# Side-chain edits in a minibinder against a Lachnospiraceae VOC family protein

The starting design is an 84-residue minibinder: GPPLPPLSKEEIRNHRRALRDLEDYRAALERREAVPVIIAFNLNGPTRIPDSPRAVLSPSSRRWRIGALDIMIENTRERIAASQ

Its target is a VOC family protein from Lachnospiraceae, or possibly one domain of it: MNKCGIAYLAFEVDDVEKTLLLLLEKGGKQIGELVKTEYEGGKKAVFVYAADCEGNIIEIQSWSE

Modelled complex:
Amino acid sequence: MNKCGIAYLAFEVDDVEKTLLLLLEKGGKQIGELVKTEYEGGKKAVFVYAADCEGNIIEIQSWSE
Amino acid sequence: GPPLPPLSKEEIRNHRRALRDLEDYRAALERREAVPVIIAFNLNGPTRIPDSPRAVLSPSSRRWRIGALDIMIENTRERIAASQ
Repeated sequence: MNKCGIAYLAFEVDDVEKTLLLLLEKGGKQIGELVKTEYEGGKKAVFVYAADCEGNIIEIQSWSE
Repeated sequence: GPPLPPLSKEEIRNHRRALRDLEDYRAALERREAVPVIIAFNLNGPTRIPDSPRAVLSPSSRRWRIGALDIMIENTRERIAASQ
């Protein structure tokens, strides 16, 4: 068993799709789909994950009403 | 496209704090210091480090994180500058 390689960085940004494109230009790969979620009170989140070829993970998210 | 709306005074303060946190983390990576490997940077809330182990990252991990931090730092600086 080995969990020592899990790297996780998260950023709140103004524009998830723009930021994702910039990360892809730096050699990242999108993991899964971009997610849009609505919570109680109508608050909305958009998030997506990107990684390099060694599994280093970055989460990008934004929040809106 | 249309310009982004200017930040409020409170939002500017929060973005400046976030910018400092981003820059401090980036500087620690440049110095190859042990850093929290799990960290979340928020523009309008505090930086969060939940139960994170600390490590000196591998060269590839360090490069990847520095690249991402450069994107976020530039974006945050631009947002603040546009709002004064």

Every structure and binding outcome here is computed, and none is measured.

The binder lays a strand alongside a target strand, with its Val37, Ile39 and Phe41 making backbone hydrogen bonds to target Tyr8, Ala10 and Glu12. Its second helix covers the neighbouring surface, where Ala68, Leu69 and Met72 gather around target Phe11, while Trp64 and Ile71 meet target Leu23. Farther along that helix, Arg79 pairs with target Asp14. Each mutant is made from, and compared with, the best binder so far, called the working design.

1. Phe41Leu shrinks a strand residue that rests on target Phe11, and Ser60Leu removes a second-helix hydroxyl that bonds to target Glu54. Checked in silico, the pair looks like a downgrade and is dropped. The mutant cannot be placed reliably on the target, so neither edit can be singled out.

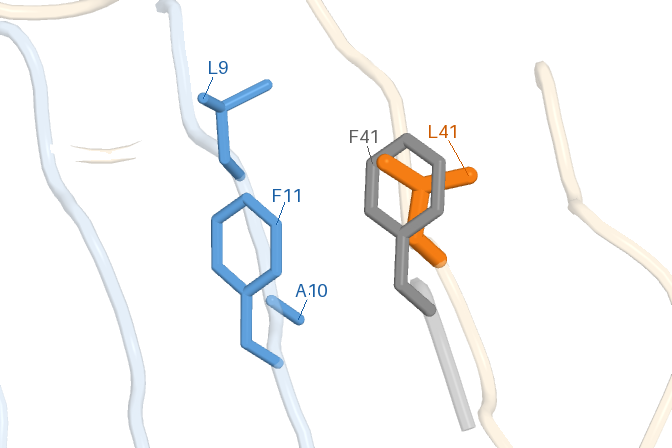
Phe41Leu near target Leu9, Ala10 and Phe11, with the old side chain gray, the new one orange and target residues blue. In every panel, a dashed line is a polar contact in that particular model; the description keeps to bonds found in a majority of the models.

2. Phe41Leu, again facing target Phe11, now comes with Ser58Thr, at a loop position that grazes target Glu54. One would expect this mutant to bind more weakly than the working design, which stays. Its placement is also uncertain. Suspicion falls on the shared Phe41Leu, although neither mutant isolates it.

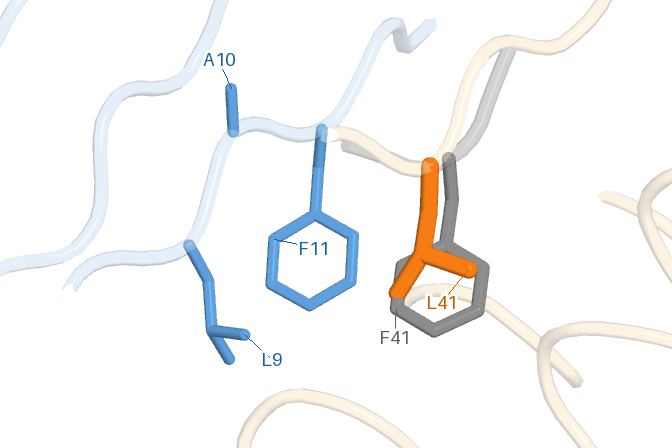
Phe41Leu beside target Leu9, Ala10 and Phe11.

3. Ile38Ala trims a strand residue lying against target Tyr8, and Met72Val shortens a second-helix residue touching target Phe11, Val13 and Thr19. In the model, these edits render the binder far stickier, and both enter the working design. Ala38 only brushes Tyr8, Val72 keeps Phe11 and Val13, and binder Tyr25 and Ile39 leave target Leu9. Smaller side chains may let the surfaces settle together, but the contacts alone do not explain the gain.

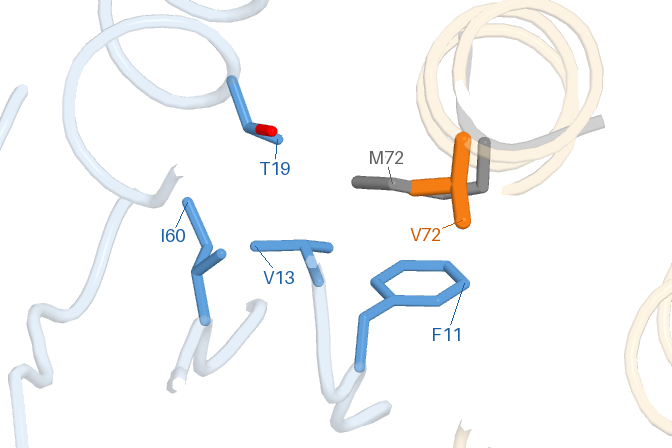
Met72Val with target Phe11, Val13, Thr19 and Ile60.

4. Arg65Met and Ile71Asp alter the second helix, where the arginine leans on target Leu9 and the isoleucine on target Leu22, Leu23 and Lys26. By computation this looks like a large downgrade, and neither edit is kept. No dependable pose emerges. Placing a carboxylate against leucines is a plausible cost, though the methionine may contribute.

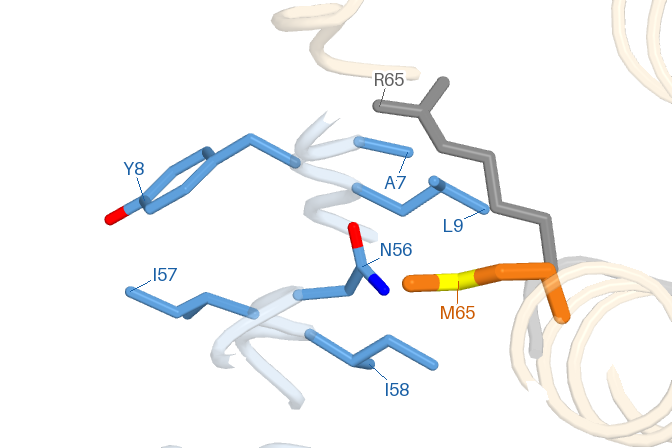
Arg65Met near target Tyr8, Leu9, Asn56 and Ile58.

5. Phe41Ile changes only the strand residue whose ring now contacts target Leu9 and Phe11. The mutant is expected to bind much more weakly than the working design and is set aside. Ile41 preserves the backbone hydrogen bonds and the contact with Phe11 but loses Leu9. In this setting, the broad ring probably fills the space better than a shorter, branched chain.

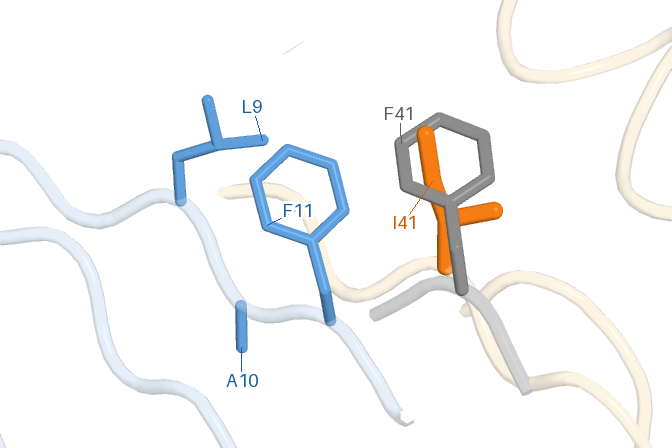
Phe41Ile against target Leu9, Ala10 and Phe11.

6. Tyr25Phe edits a first-helix residue with no lasting target contact, and Val72Ala cuts back the side chain touching target Phe11 and Val13. Together they leave the binder far less sticky in the prediction, so the working design stands. Phe25 stays out of contact, and Ala72 loses Val13. Binder Trp64 trades target Asn56 for Lys26, while binder Ser58 bonds to target Glu54. Alanine may be too small here, though its effect is not isolated.

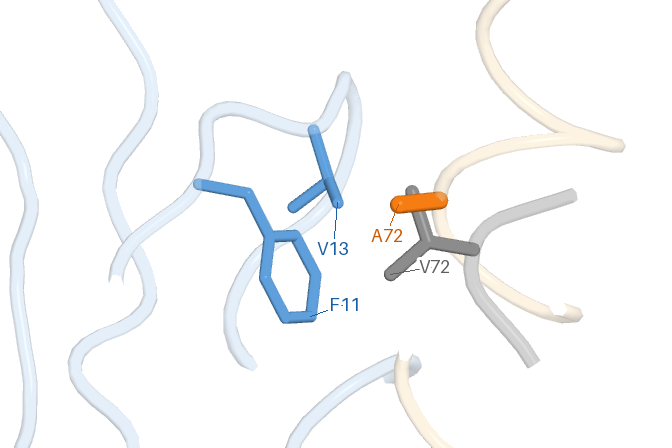
Val72Ala beside target Phe11 and Val13.

7. Leu43Lys changes a loop residue lying along target Glu12, Val13 and Asp14. Trp64Phe reduces a helix side chain that spans target Leu23, Gly28, Ala51, Asp52, Asn56 and Ile58. Checked in silico, the pair looks like a wash and is not adopted. Phe64 retains only Gly28, Asp52 and Ile58, losing the hydrogen bond to the Asn56 backbone, while Lys43 forms a salt bridge with Asp14. A gain may be offsetting a loss.

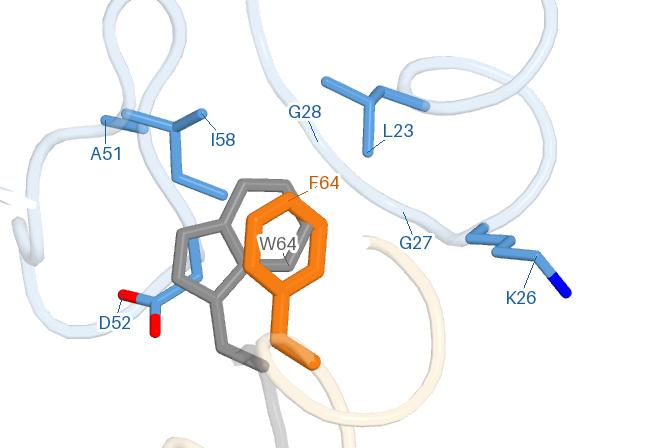
Trp64Phe among target Leu23, Gly28, Ala51, Asp52 and Ile58.

8. Ser52Ala affects a loop residue with no persistent target contact, and Ser61Ala a second-helix residue that now just skims target Asn56. One would expect tighter binding from this mutant, and both edits are carried forward. The contacts are essentially unchanged and offer no explanation. Alanine favors helices more than serine does, so Ala61 might steady the binder's own fold.

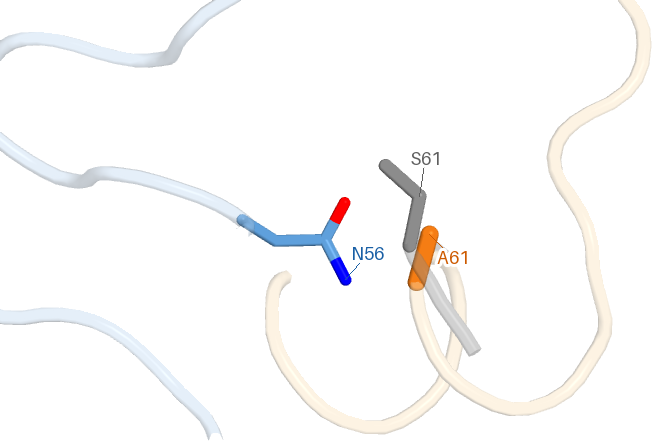
Ser61Ala next to target Asn56.

9. Ile71Gln puts an amide where the second helix meets target Leu22, Leu23 and Lys26. As modelled, the edit makes the binder much less sticky, and isoleucine stays. Gln71 still reaches the target's Leu22 and Lys26 but loses Leu23. This greasy face of the target helix probably needs a nonpolar partner, since leucine side chains cannot replace the hydrogen bonds an amide makes with water.

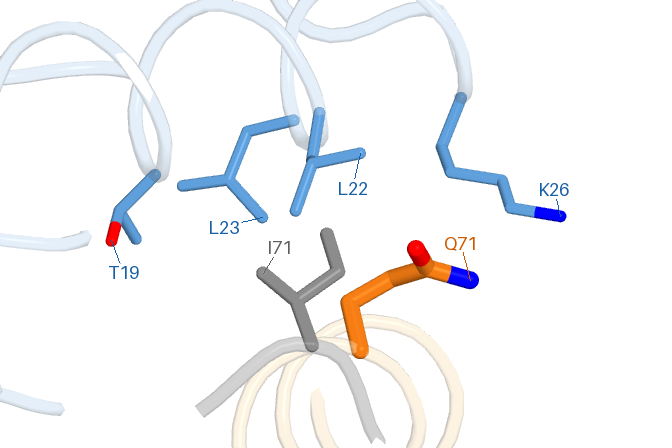
Ile71Gln facing target Thr19, Leu22, Leu23 and Lys26.

10. Ile39Val shortens a strand residue whose backbone pairs with target Tyr8 and Ala10. The computed result looks like a draw, leaving the working design unchanged. The pairing persists, and binder Val39 and Tyr25 pick up target Leu9 as binder Phe41 releases it. Both of these beta-branched residues suit a strand, which likely explains the tolerance.

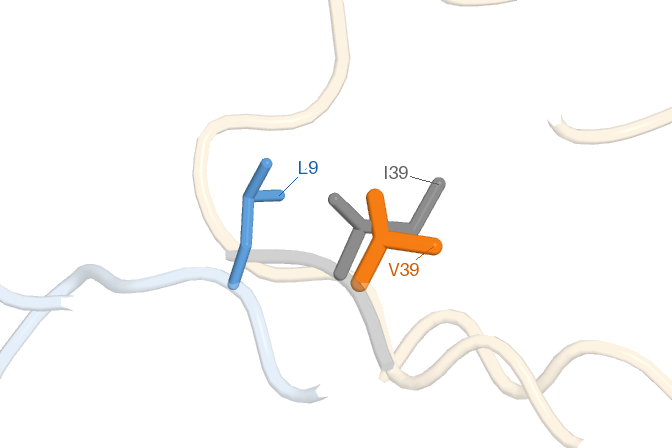
Ile39Val beside target Leu9.

11. Phe41Ile replaces the ring over target Leu9 and Phe11, while Leu43Met changes the loop residue against target Glu12 and Val13. This mutant is expected to bind about as tightly as the working design and is not retained. Ile41 keeps only its backbone bonds, but Met43 adds backbone pairing with Glu12, which binder Asn42 and Asn44 also engage. Binder Arg65 bonds to the backbone of target Tyr8. These additions may repay the cost seen in mutant 5, although the working design has also changed since then.

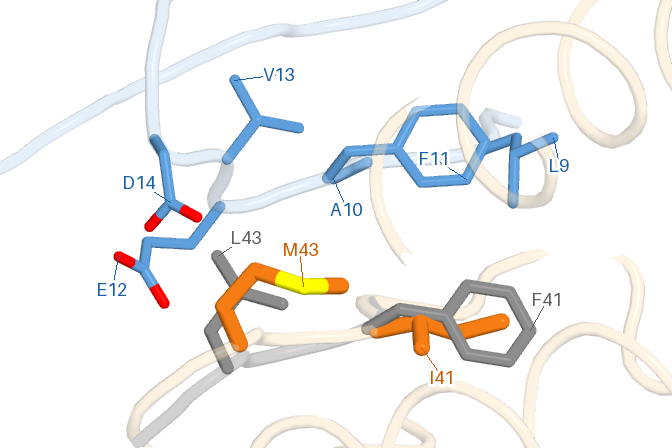
Leu43Met and Phe41Ile along target Leu9 through Asp14.

12. Ala40Met enlarges a strand residue that scarcely reaches target Ala10, and Ala68Ile enlarges a helix residue resting on target Phe11. In the prediction, they render the binder far less sticky, and both are discarded. Met40 meets target Ala10 and Gln61, and Ile68 adds target Leu23 and Ile58, but binder Trp64 loses its bond to the backbone of target Asn56. Bulk at either position may wedge the surfaces apart even as it adds contacts.

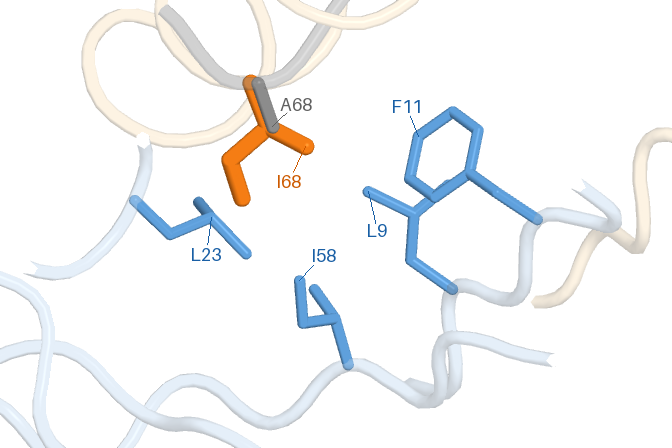
Ala68Ile among target Leu9, Phe11, Leu23 and Ile58.

13. Leu43Asn makes the loop contact with target Glu12 and Val13 polar, and Trp64Arg replaces the ring seated among target Leu23, Gly28, Ala50 to Asp52, Asn56 and Ile58. Checked in silico, this looks like a severe downgrade and goes no further. The binding arrangement is too uncertain to read. Burying a charge in the tryptophan's site is a likely penalty, but Asn43 may share the blame.

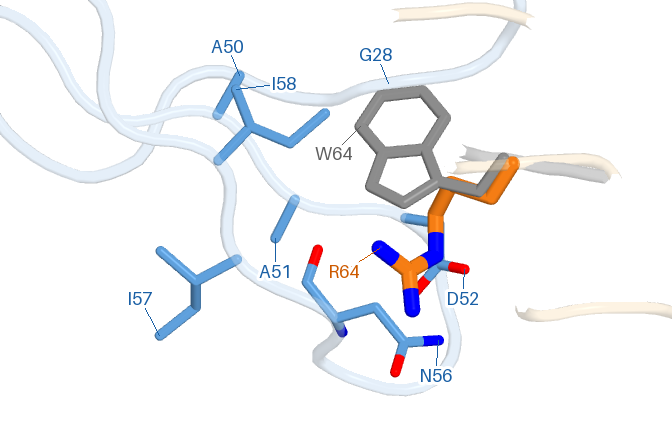
Trp64Arg, laid onto the earlier design's pose, near target Gly28, Ala51, Asp52, Asn56 and Ile58.

14. Arg79Lys swaps the second-helix residue that forms a salt bridge with target Asp14. One would expect about equally tight binding, and the working design keeps arginine. Lys79 makes the same contact and salt bridge, suggesting that either long, positive side chain serves.

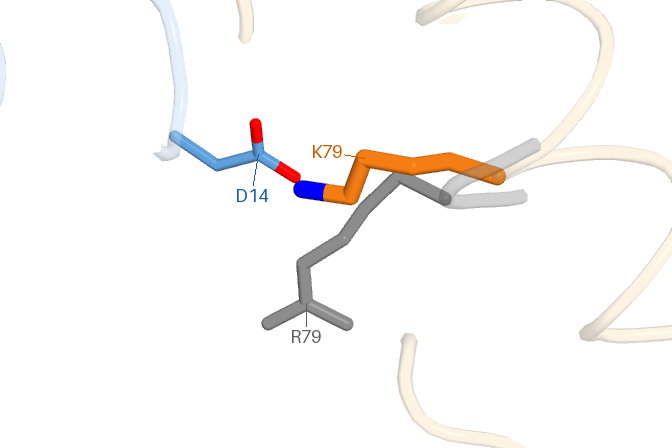
Arg79Lys opposite target Asp14.

15. Gly67Ile adds a side chain where the second helix only grazes target Lys26. The edit makes the modelled binder stickier and joins the working design. Ile67 takes over the Lys26 contact from binder Ile71. Binder Ser60 moves its hydrogen bond from target Glu54 to Asn56, binder Asn44 gains one to target Glu12, and binder Trp64 leaves target Ile58. Isoleucine probably covers the lysine's hydrocarbon stem, and replacing glycine may also stiffen the helix.

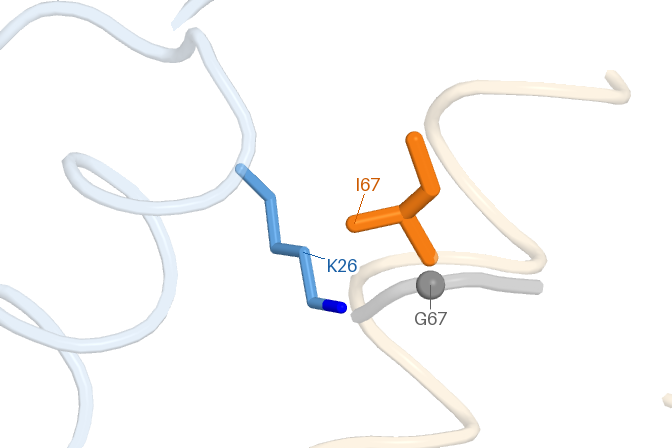
Gly67Ile beside target Lys26.

16. Leu4Phe changes a loop residue touching target Asp14, and Leu69Tyr a helix residue touching target Phe11. Computationally the pair looks like a wash, so both leucines remain. Phe4 shifts to target Asp15, Tyr69 stays on Phe11, and binder Asn44 loses its backbone bond to target Glu12. Both edited sites seem to have room for a ring, with no evident net benefit.

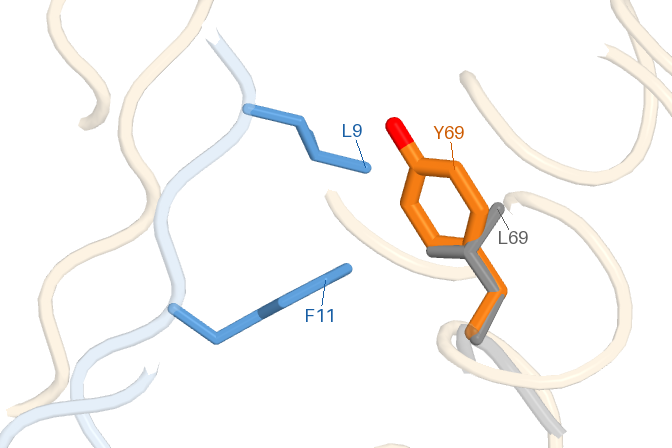
Leu69Tyr near target Leu9 and Phe11.

17. Leu43His edits the loop along target Glu12, Val13 and Asp14, and Ala68Val adds branching beside target Phe11. The mutant is predicted to bind more weakly than the working design and is left behind. His43 adds hydrogen bonds to Asp14 and the Glu12 backbone, while Val68 also reaches target Leu23 and Ile58. The resemblance to mutant 12 suggests crowding at binder position 68, though neither mutant tests it alone.

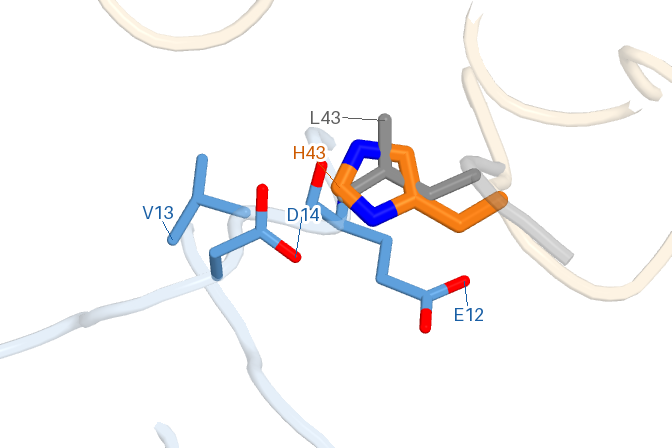
Leu43His with target Glu12, Val13 and Asp14.

18. Arg65Leu and Glu78Tyr remove charges from the second helix, where the arginine contacts target Leu9 and the glutamate forms a salt bridge with target Lys18. In the model the binder is no more or less sticky, and neither edit is taken up. Leu65 touches target Ile6 as well as Leu9, and binder Val37 gains backbone pairing with target Ala7, but Tyr78 finds no stable partner. The gains may balance the lost salt bridge.

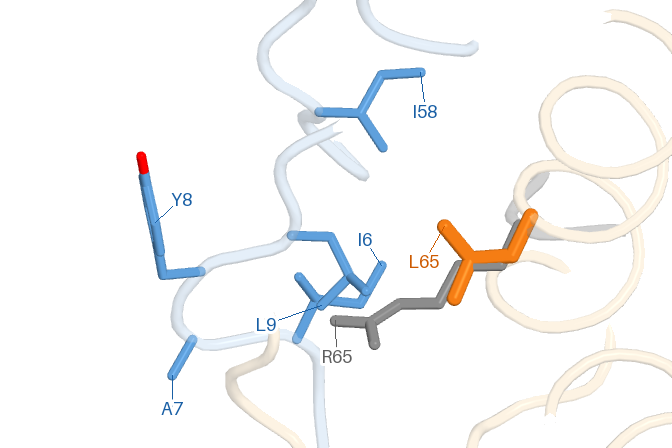
Arg65Leu near target Ile6, Ala7, Tyr8, Leu9 and Ile58.

19. His15Lys changes a first-helix residue hydrogen-bonded to target Asp14, and Asn44Tyr a loop residue hydrogen-bonded to target Glu12. Checked in silico, the mutant looks level with the working design, which stays. Lys15 forms a salt bridge with Asp14 as binder Arg79 loses its own, and Tyr44 merely brushes Glu12 and Asp14. One positive partner appears to substitute for another.

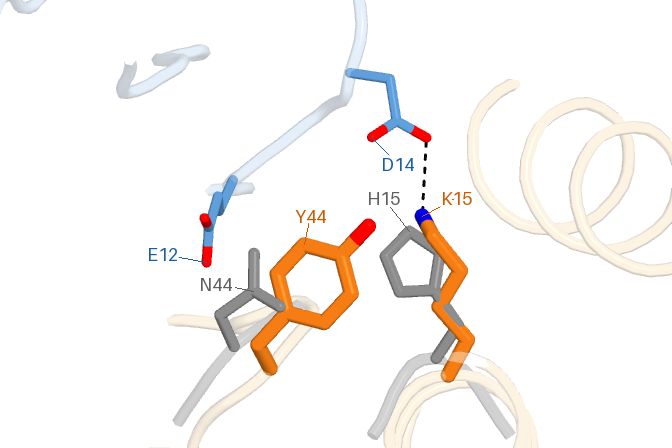
Asn44Tyr and His15Lys near target Glu12 and Asp14.

The best design overall is mutant 15, which carries Ile38Ala, Ser52Ala, Ser61Ala, Gly67Ile and Met72Val. It is predicted to bind far better than the start, and its interface is modelled with confidence.

Its sequence is: GPPLPPLSKEEIRNHRRALRDLEDYRAALERREAVPVAIAFNLNGPTRIPDAPRAVLSPSARRWRIIALDIVIENTRERIAASQ

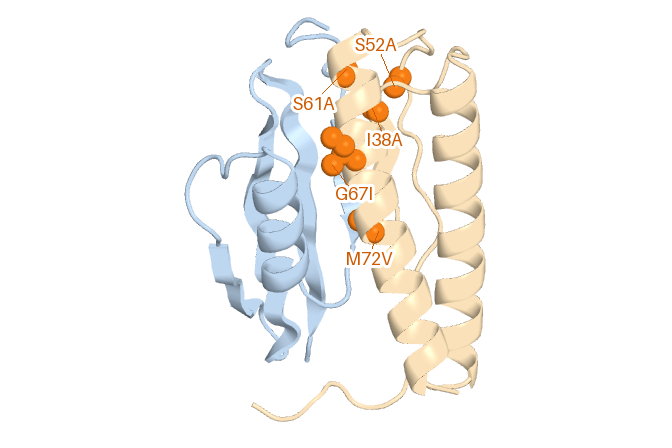
The whole final complex, with the target pale blue, the binder pale orange and side chains that differ from the start as orange spheres.

Against this target, the predictions favor a binder that pairs its backbone at positions 37, 39 and 41 with target Tyr8, Ala10 and Glu12, and lays a closely fitted helix over target Phe11 and Leu23. On the binder's strand, position 39 accepts isoleucine or valine, and phenylalanine is the safest choice at 41, where isoleucine breaks even only in a mutant that also carries Met43.

On the binder's second helix, they favor isoleucine at 71 against the target's leucines and at 67 against target Lys26. Tryptophan at 64 makes broad contact, although phenylalanine is tolerated alongside Lys43. Compact side chains do well in two pairs, Ala38 with Val72 and Ala52 with Ala61, with the credit shared in each. At 79, either arginine or lysine complements target Asp14.

The predictions argue against a polar residue at binder position 71. Less directly, because the evidence comes from paired edits, they also disfavor leucine at 41, arginine at 64, branched side chains in place of Ala68, and shrinking Val72 to alanine. Added contacts often bring no predicted gain, so the better guide is how well a side chain's size and polarity fit its site.